Q: What is the target?

A: It is a DUF3841 domain-containing protein from Eubacteriales, possibly just one domain of the full protein. The structures and outcomes discussed here are computed predictions, plausible but not verified by measurement.

Q: The binder is a 63-residue minibinder, and these are the sequences.

Target: MRLWTIQDKAAYDDLCEKGVLHCDAALAGWLKDDLFRKSYDWLVGEMKGRVGEPPQGVEYPVWAWYLLLGKNVKPDLRRVEFRNYVGEHYVIEAEIPDEKILLSDEEYWHLVLNDSYFSDAPEDDDEAEELADKWFAGLPAQEQEQVKRESWKKVFDKACCPWTFVQATFWELRKEQIVSVRKFYGKAKPIEL

Starting binder: RKKVKRALAMFLTFKRDYRHNFEEFADADDAEFRRALLRFYAPAFRERLSPEEFRELVRIILQ

Predicted complex (target, then binder):
Amino acid sequence: MRLWTIQDKAAYDDLCEKGVLHCDAALAGWLKDDLFRKSYDWLVGEMKGRVGEPPQGVEYPVWAWYLLLGKNVKPDLRRVEFRNYVGEHYVIEAEIPDEKILLSDEEYWHLVLNDSYFSDAPEDDDEAEELADKWFAGLPAQEQEQVKRESWKKVFDKACCPWTFVQATFWELRKEQIVSVRKFYGKAKPIEL
Amino acid sequence: RKKVKRALAMFLTFKRDYRHNFEEFADADDAEFRRALLRFYAPAFRERLSPEEFRELVRIILQ
Repeated sequence: MRLWTIQDKAAYDDLCEKGVLHCDAALAGWLKDDLFRKSYDWLVGEMKGRVGEPPQGVEYPVWAWYLLLGKNVKPDLRRVEFRNYVGEHYVIEAEIPDEKILLSDEEYWHLVLNDSYFSDAPEDDDEAEELADKWFAGLPAQEQEQVKRESWKKVFDKACCPWTFVQATFWELRKEQIVSVRKFYGKAKPIEL
Repeated sequence: RKKVKRALAMFLTFKRDYRHNFEEFADADDAEFRRALLRFYAPAFRERLSPEEFRELVRIILQ
């Protein structure tokens, strides 16, 4: 699959120096948040079962874009979704073998990040959604956790998701897999209150 | 409904991430912060939602 990952200067320099890029868990900002950490740890468990064990010393995957607005294209850095970068960054285009990649829907991934249950209710049936939420809320806490985690697996199923913004995870990026690199300087400013 | 629920989850993730990444937002008034983030990300939400769904999202965020 053709993918695009946006990496900071330190990550890009590591890739150039060592010939391989891995996620550095010690530097990952999202590991400092217990809610985010729960969700990323769940995804790691799914990756192990779906694409295999990580290389030795690798705990968390690399993240990339597969589909943007339903198209396999590079990020448009003018869009607001890509205006939160500060300083020297690199858009890395890579070809990664399909069997090493786990795809997920970005919109449903945000539900996982917020510890939310995914009902089976149709998109256009508000009554069914409300009943499903009440049913879930009525479960004992231990059953809620099991049911919720099972529901999260829909994030990987394009039949269950919009599949408009699709992200990819894989254990490592090798320099030989790079198709193109574009440097940019992120000029994000803190939003004005 | 489900679309608005997913959009709200995305907004809450952006808000949480912003508080972690920018020191000046650690102590920001929550209502003021929600309004500023919504103004910034509105184009992305308008693209993903119908006008009615976007109005519902705004109502929930600003309540």

Where does it sit?

A: Its first helix lies along the target's H110, L111 and N114, among acidic residues such as D33, E107 and E129. Its second helix runs past the target's R79 to E81 and P190 to L193. Each mutant is compared with the parent, meaning the best design so far.

Q: Should K to R at position 5 go into affinity maturation?

A: It is optional; predicted binding is about the same, so the parent stays. In the first helix, binder K5 forms salt bridges with the target's E129 and D133. Arginine keeps them and adds a hydrogen bond to the backbone of target Y117, while binder K2 loses touch with target S119.

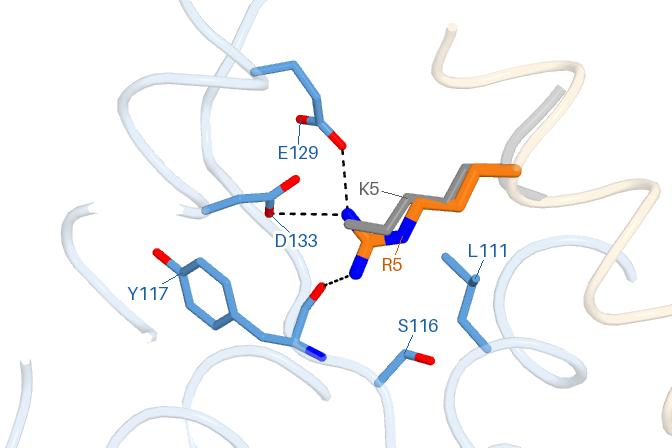
K to R at position 5 near target Y117, E129 and D133, with the old side chain gray, the new one orange and target residues blue. Each close-up shows one of several predicted models, with close polar atoms joined by dashes; a bond that most other predictions lack is treated as absent in the text.

Q: What's the verdict on M to Q at position 10?

A: Indifferent: no real change in predicted binding, and the parent stays. Both side chains rest against target H110. The glutamine amide adds a hydrogen bond to target E106, which may only just repay the cost of taking a polar group out of water.

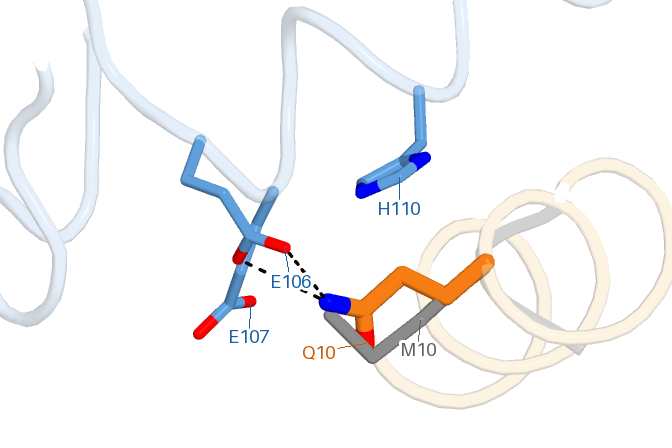
M to Q at position 10, with target E106, E107 and H110.

Q: Is binding gained or reduced with E to Y at position 47?

A: Reduced, in the prediction, so the substitution is dropped. Binder E47, in the second helix, forms a salt bridge with target R79, although it sits near the like-charged target E81. Tyrosine lies against target L69 and R79 instead. The charge pair seems to be worth more than that packing.

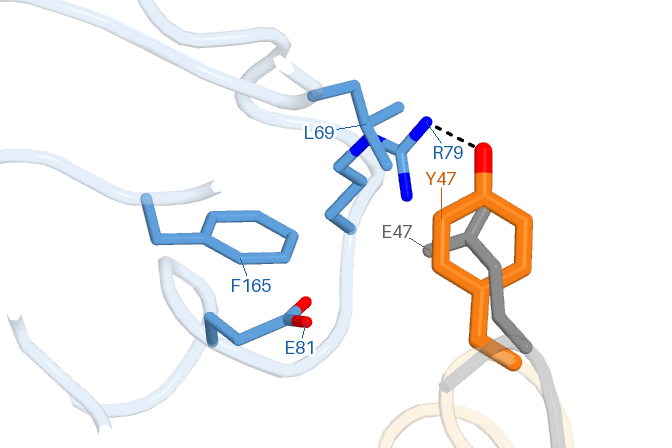
E to Y at position 47, with target L69, R79 and E81.

Q: Does R to L at position 1 improve recognition of the target?

A: No; modelled recognition is unaffected, and the parent stays. Binder R1, in the terminal loop, leans on target D126. Leucine touches target D126 and E129, and its backbone hydrogen-bonds to D126. Even beside these acids, the positive side chain appears dispensable.

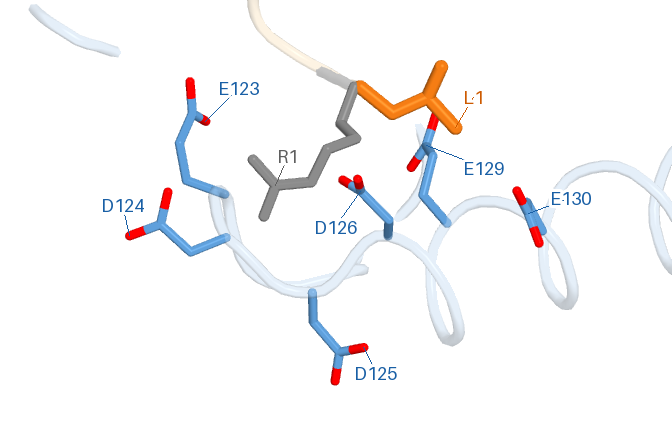
R to L at position 1, with target D126 and E129.

Q: Do R to I at position 1, E to K at position 32 and R to W at position 39 together undermine what the parent does well?

A: No, the mutant is predicted to keep pace, and none is carried forward. Binder I1 behaves much like leucine, also reaching target E130. Binder K32 touches target L193, as the glutamate does. Binder W39 gives up arginine's hydrogen bond to the backbone of target E192 and finds no lasting partner. Small gains and losses could be cancelling.

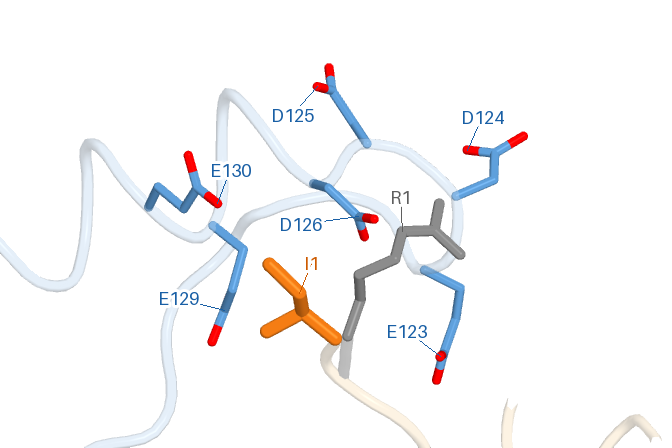
R to I at position 1, with target D126, E129 and E130.

Q: Should R to Q at position 48 go into affinity maturation?

A: No; it is predicted to weaken binding. Binder R48, in the second helix, forms salt bridges with target E106 and E107 and lies against target F165. Shorter, neutral glutamine only grazes target E81 and F165. This acidic patch probably needs both reach and positive charge.

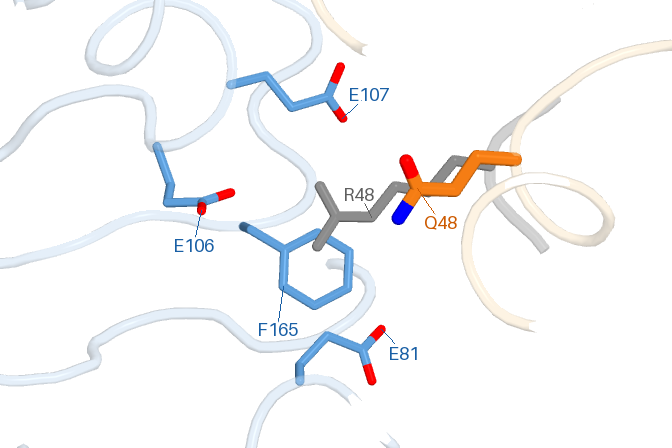
R to Q at position 48, with target E81, E106, E107 and F165.

Q: What's the verdict on K to V at position 5?

A: Indifferent: computed binding hardly changes, and the parent stays. Valine loses the salt bridges to target E129 and D133 and only brushes target L111. Binder K2 picks up a salt bridge with E129, which may compensate. Evidently some charge pairs are expendable.

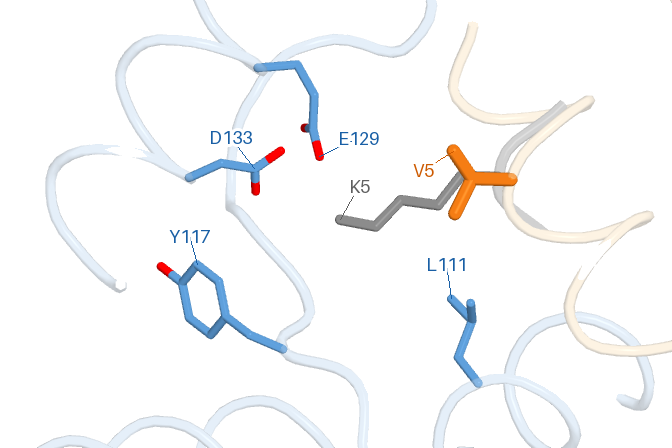
K to V at position 5, with target L111, E129 and D133.

Q: Is binding gained or reduced with E to F at position 24?

A: Neither, as modelled, so the parent stays. Binder E24, in the loop between the helices, touches target P190, whereas phenylalanine touches target L193. Trading one contact for another near the target's tail seems to bring little.

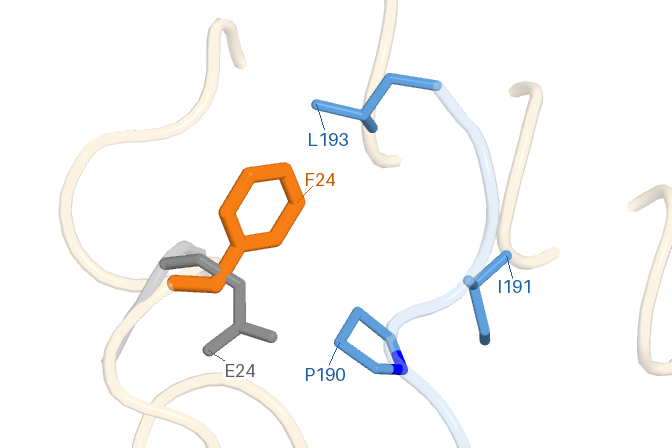
E to F at position 24, with target P190, I191 and L193.

Q: Does R to L at position 48 improve recognition?

A: No, predicted recognition worsens, and binder R48 stays. Leucine scarcely reaches target E107, losing the salt bridges and the contact with target F165. Polar and hydrophobic replacements both fall short, which points to the long, charged side chain as the useful feature.

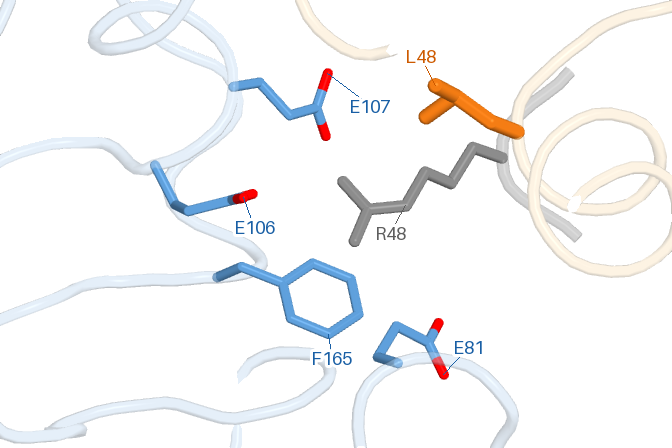
R to L at position 48, with target E106, E107 and F165.

Q: Do K to A at position 3, K to H at position 5 and F to Y at position 22 undermine the parent?

A: No, this mutant is expected to bind about as well, and the parent stays. Binder position 3 only skims target E123 either way. Binder H5 loses lysine's salt bridges, and binder Y22 leaves target P190 for faint contact with target N84 and V86. The result fits the tolerance already seen at position 5.

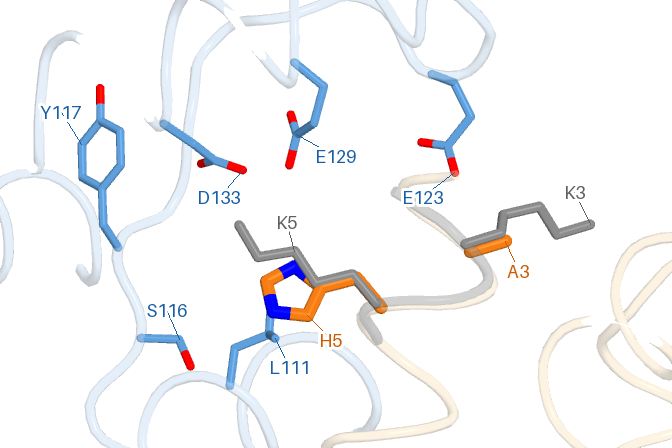
K to H at position 5 and K to A at position 3, with target L111, E123, E129 and D133.

Q: Should A to L at position 44 go into affinity maturation?

A: Yes; it is predicted to strengthen binding, and this mutant becomes the parent. Binder A44, in the second helix, touches only target E81. Leucine extends to target V80 as well, probably filling space that alanine leaves open beside a hydrophobic side chain. Binder R1 also gains a salt bridge with target D133.

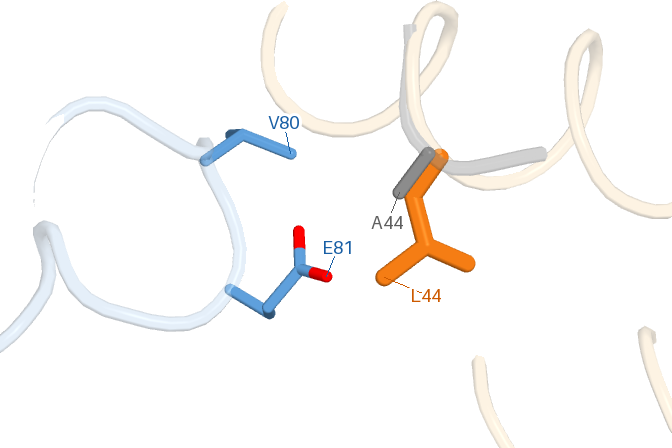
A to L at position 44, with target V80 and E81.

Q: What's the verdict on D to F at position 17?

A: Favorable: stronger predicted binding, so F17 joins L44 in the parent. Binder D17, in the first helix, hardly meets target F36. Phenylalanine settles against target G29 and W30, while binder T13 gains contact with target W30 and L113, and binder F14 with target H110. An aromatic ring likely suits this nonpolar surface better than a carboxylate, which prefers water.

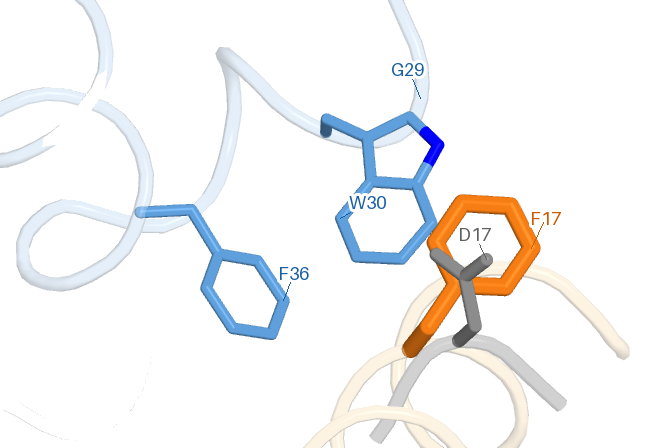
D to F at position 17, with target G29, W30 and F36.

Q: Is binding gained or reduced with K to W at position 5, T to Q at position 13 and A to M at position 36?

A: Greatly reduced, in the prediction, and all are dropped. Binder T13 nestles among target W30, F36, H110 and L113, hydrogen-bonding to H110 and N114. Glutamine keeps the bond to N114 but loses W30 and H110. Binder W5 trades salt bridges for contact with target L111, and binder M36 spreads from target L193 to I191 and E192. Disturbing the snug threonine is a plausible cause, but no mutant isolates it, and the bulky tryptophan or methionine could contribute.

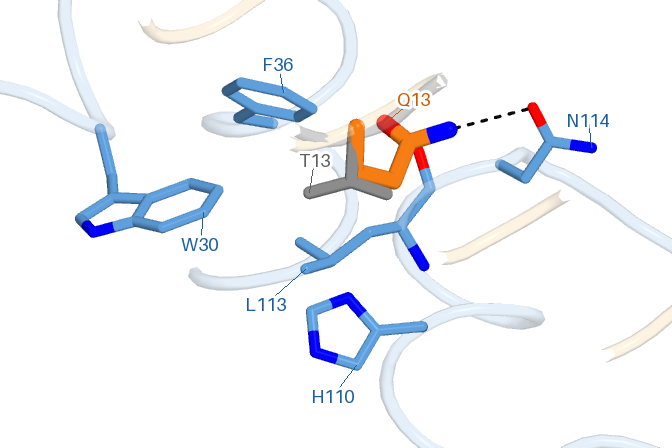
T to Q at position 13, with target W30, F36, H110, L113 and N114.

Q: Does E to M at position 32 improve recognition?

A: No; predicted recognition is unaffected, and the parent stays. In the binder's second helix, glutamate and methionine both touch target L193. The more hydrophobic side chain finds no new partner, suggesting that this contact depends little on chemistry.

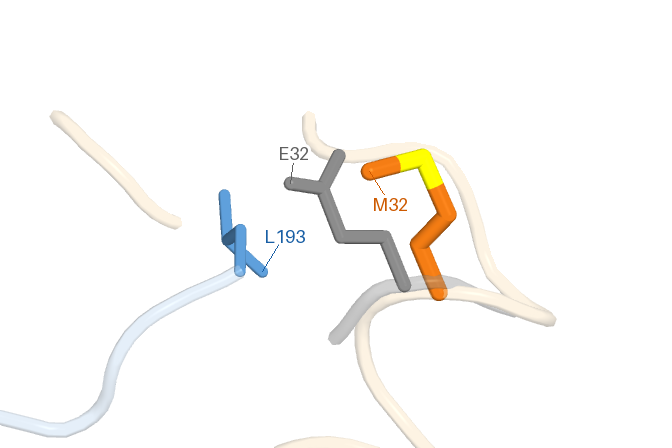
E to M at position 32, with target L193.

Q: Do R to G at position 1, M to I at position 10 and H to R at position 20 undermine the parent?

A: No, they build on its predicted binding, and all are carried forward. Binder R20 turns histidine's hydrogen bond with target D33 into a salt bridge and adds a backbone hydrogen bond with target K32. Binder I10 keeps target H110 but lets go of E107, and nearby binder F14 gains target W30. Binder G1 retains only the backbone bond to target D126. The new charge pair may help, but the credit belongs to the combination.

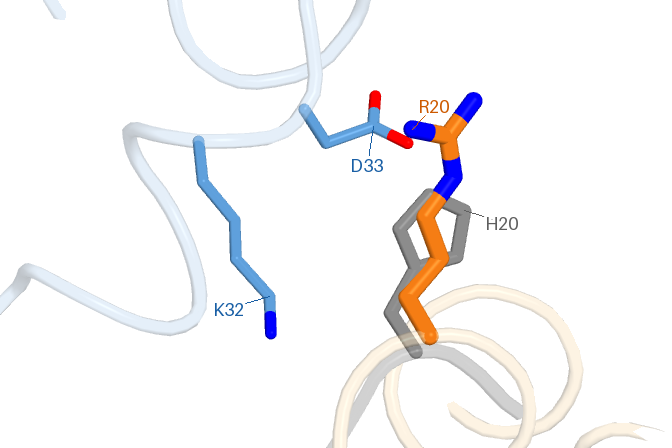
H to R at position 20, with target K32 and D33.

Q: Should E to W at position 24 go into affinity maturation?

A: It is optional; modelled binding is about the same, so the parent stays. Binder E24 now just grazes target K189 and L193. Tryptophan rests on K189, while binder F40 loses target P190. As with phenylalanine, a ring in this loop brings no evident benefit.

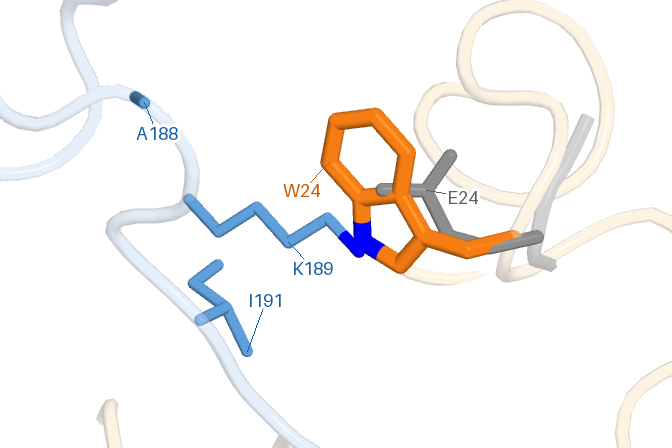
E to W at position 24, with target A188, K189 and I191.

Q: Which design is best overall?

A: The one carrying G1, I10, F17, R20 and L44. It is predicted to bind far better than the starting binder, with a confidently modelled interface.

Final binder: GKKVKRALAIFLTFKRFYRRNFEEFADADDAEFRRALLRFYAPLFRERLSPEEFRELVRIILQ

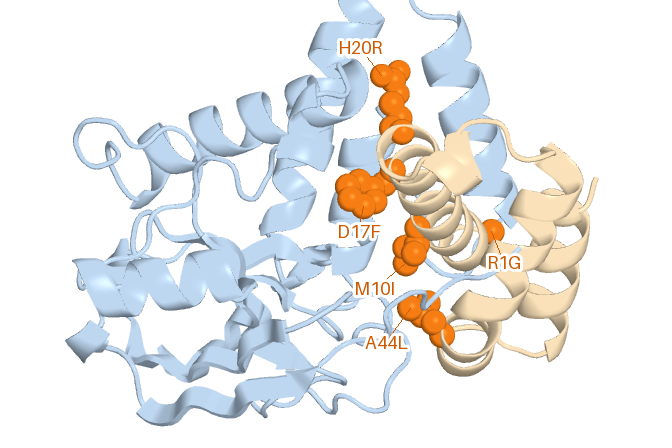
The final complex, with the target pale blue, the binder pale orange and side chains that differ from the start as orange spheres.

Q: What does this target want from a binder?

A: The predictions favor hydrophobic side chains at particular places: an aromatic at binder position 17 against target G29 and W30, and leucine at 44 against target V80. They also favor keeping binder R48 for the target's E106 and E107, and binder E47 for target R79. Small, polar T13 fits by target H110 and N114, and R20 suits target D33, though changes at these positions appear only in combinations. Binder R6, R16 and F40 make extensive contacts but are untested.

Binder positions 1, 5, 10, 24 and 32 tolerate some variety, and extra hydrophobic surface at 24 or 32 brings no predicted gain. The changes to avoid are removing the charge at 47 or 48, and combining W5, Q13 and M36.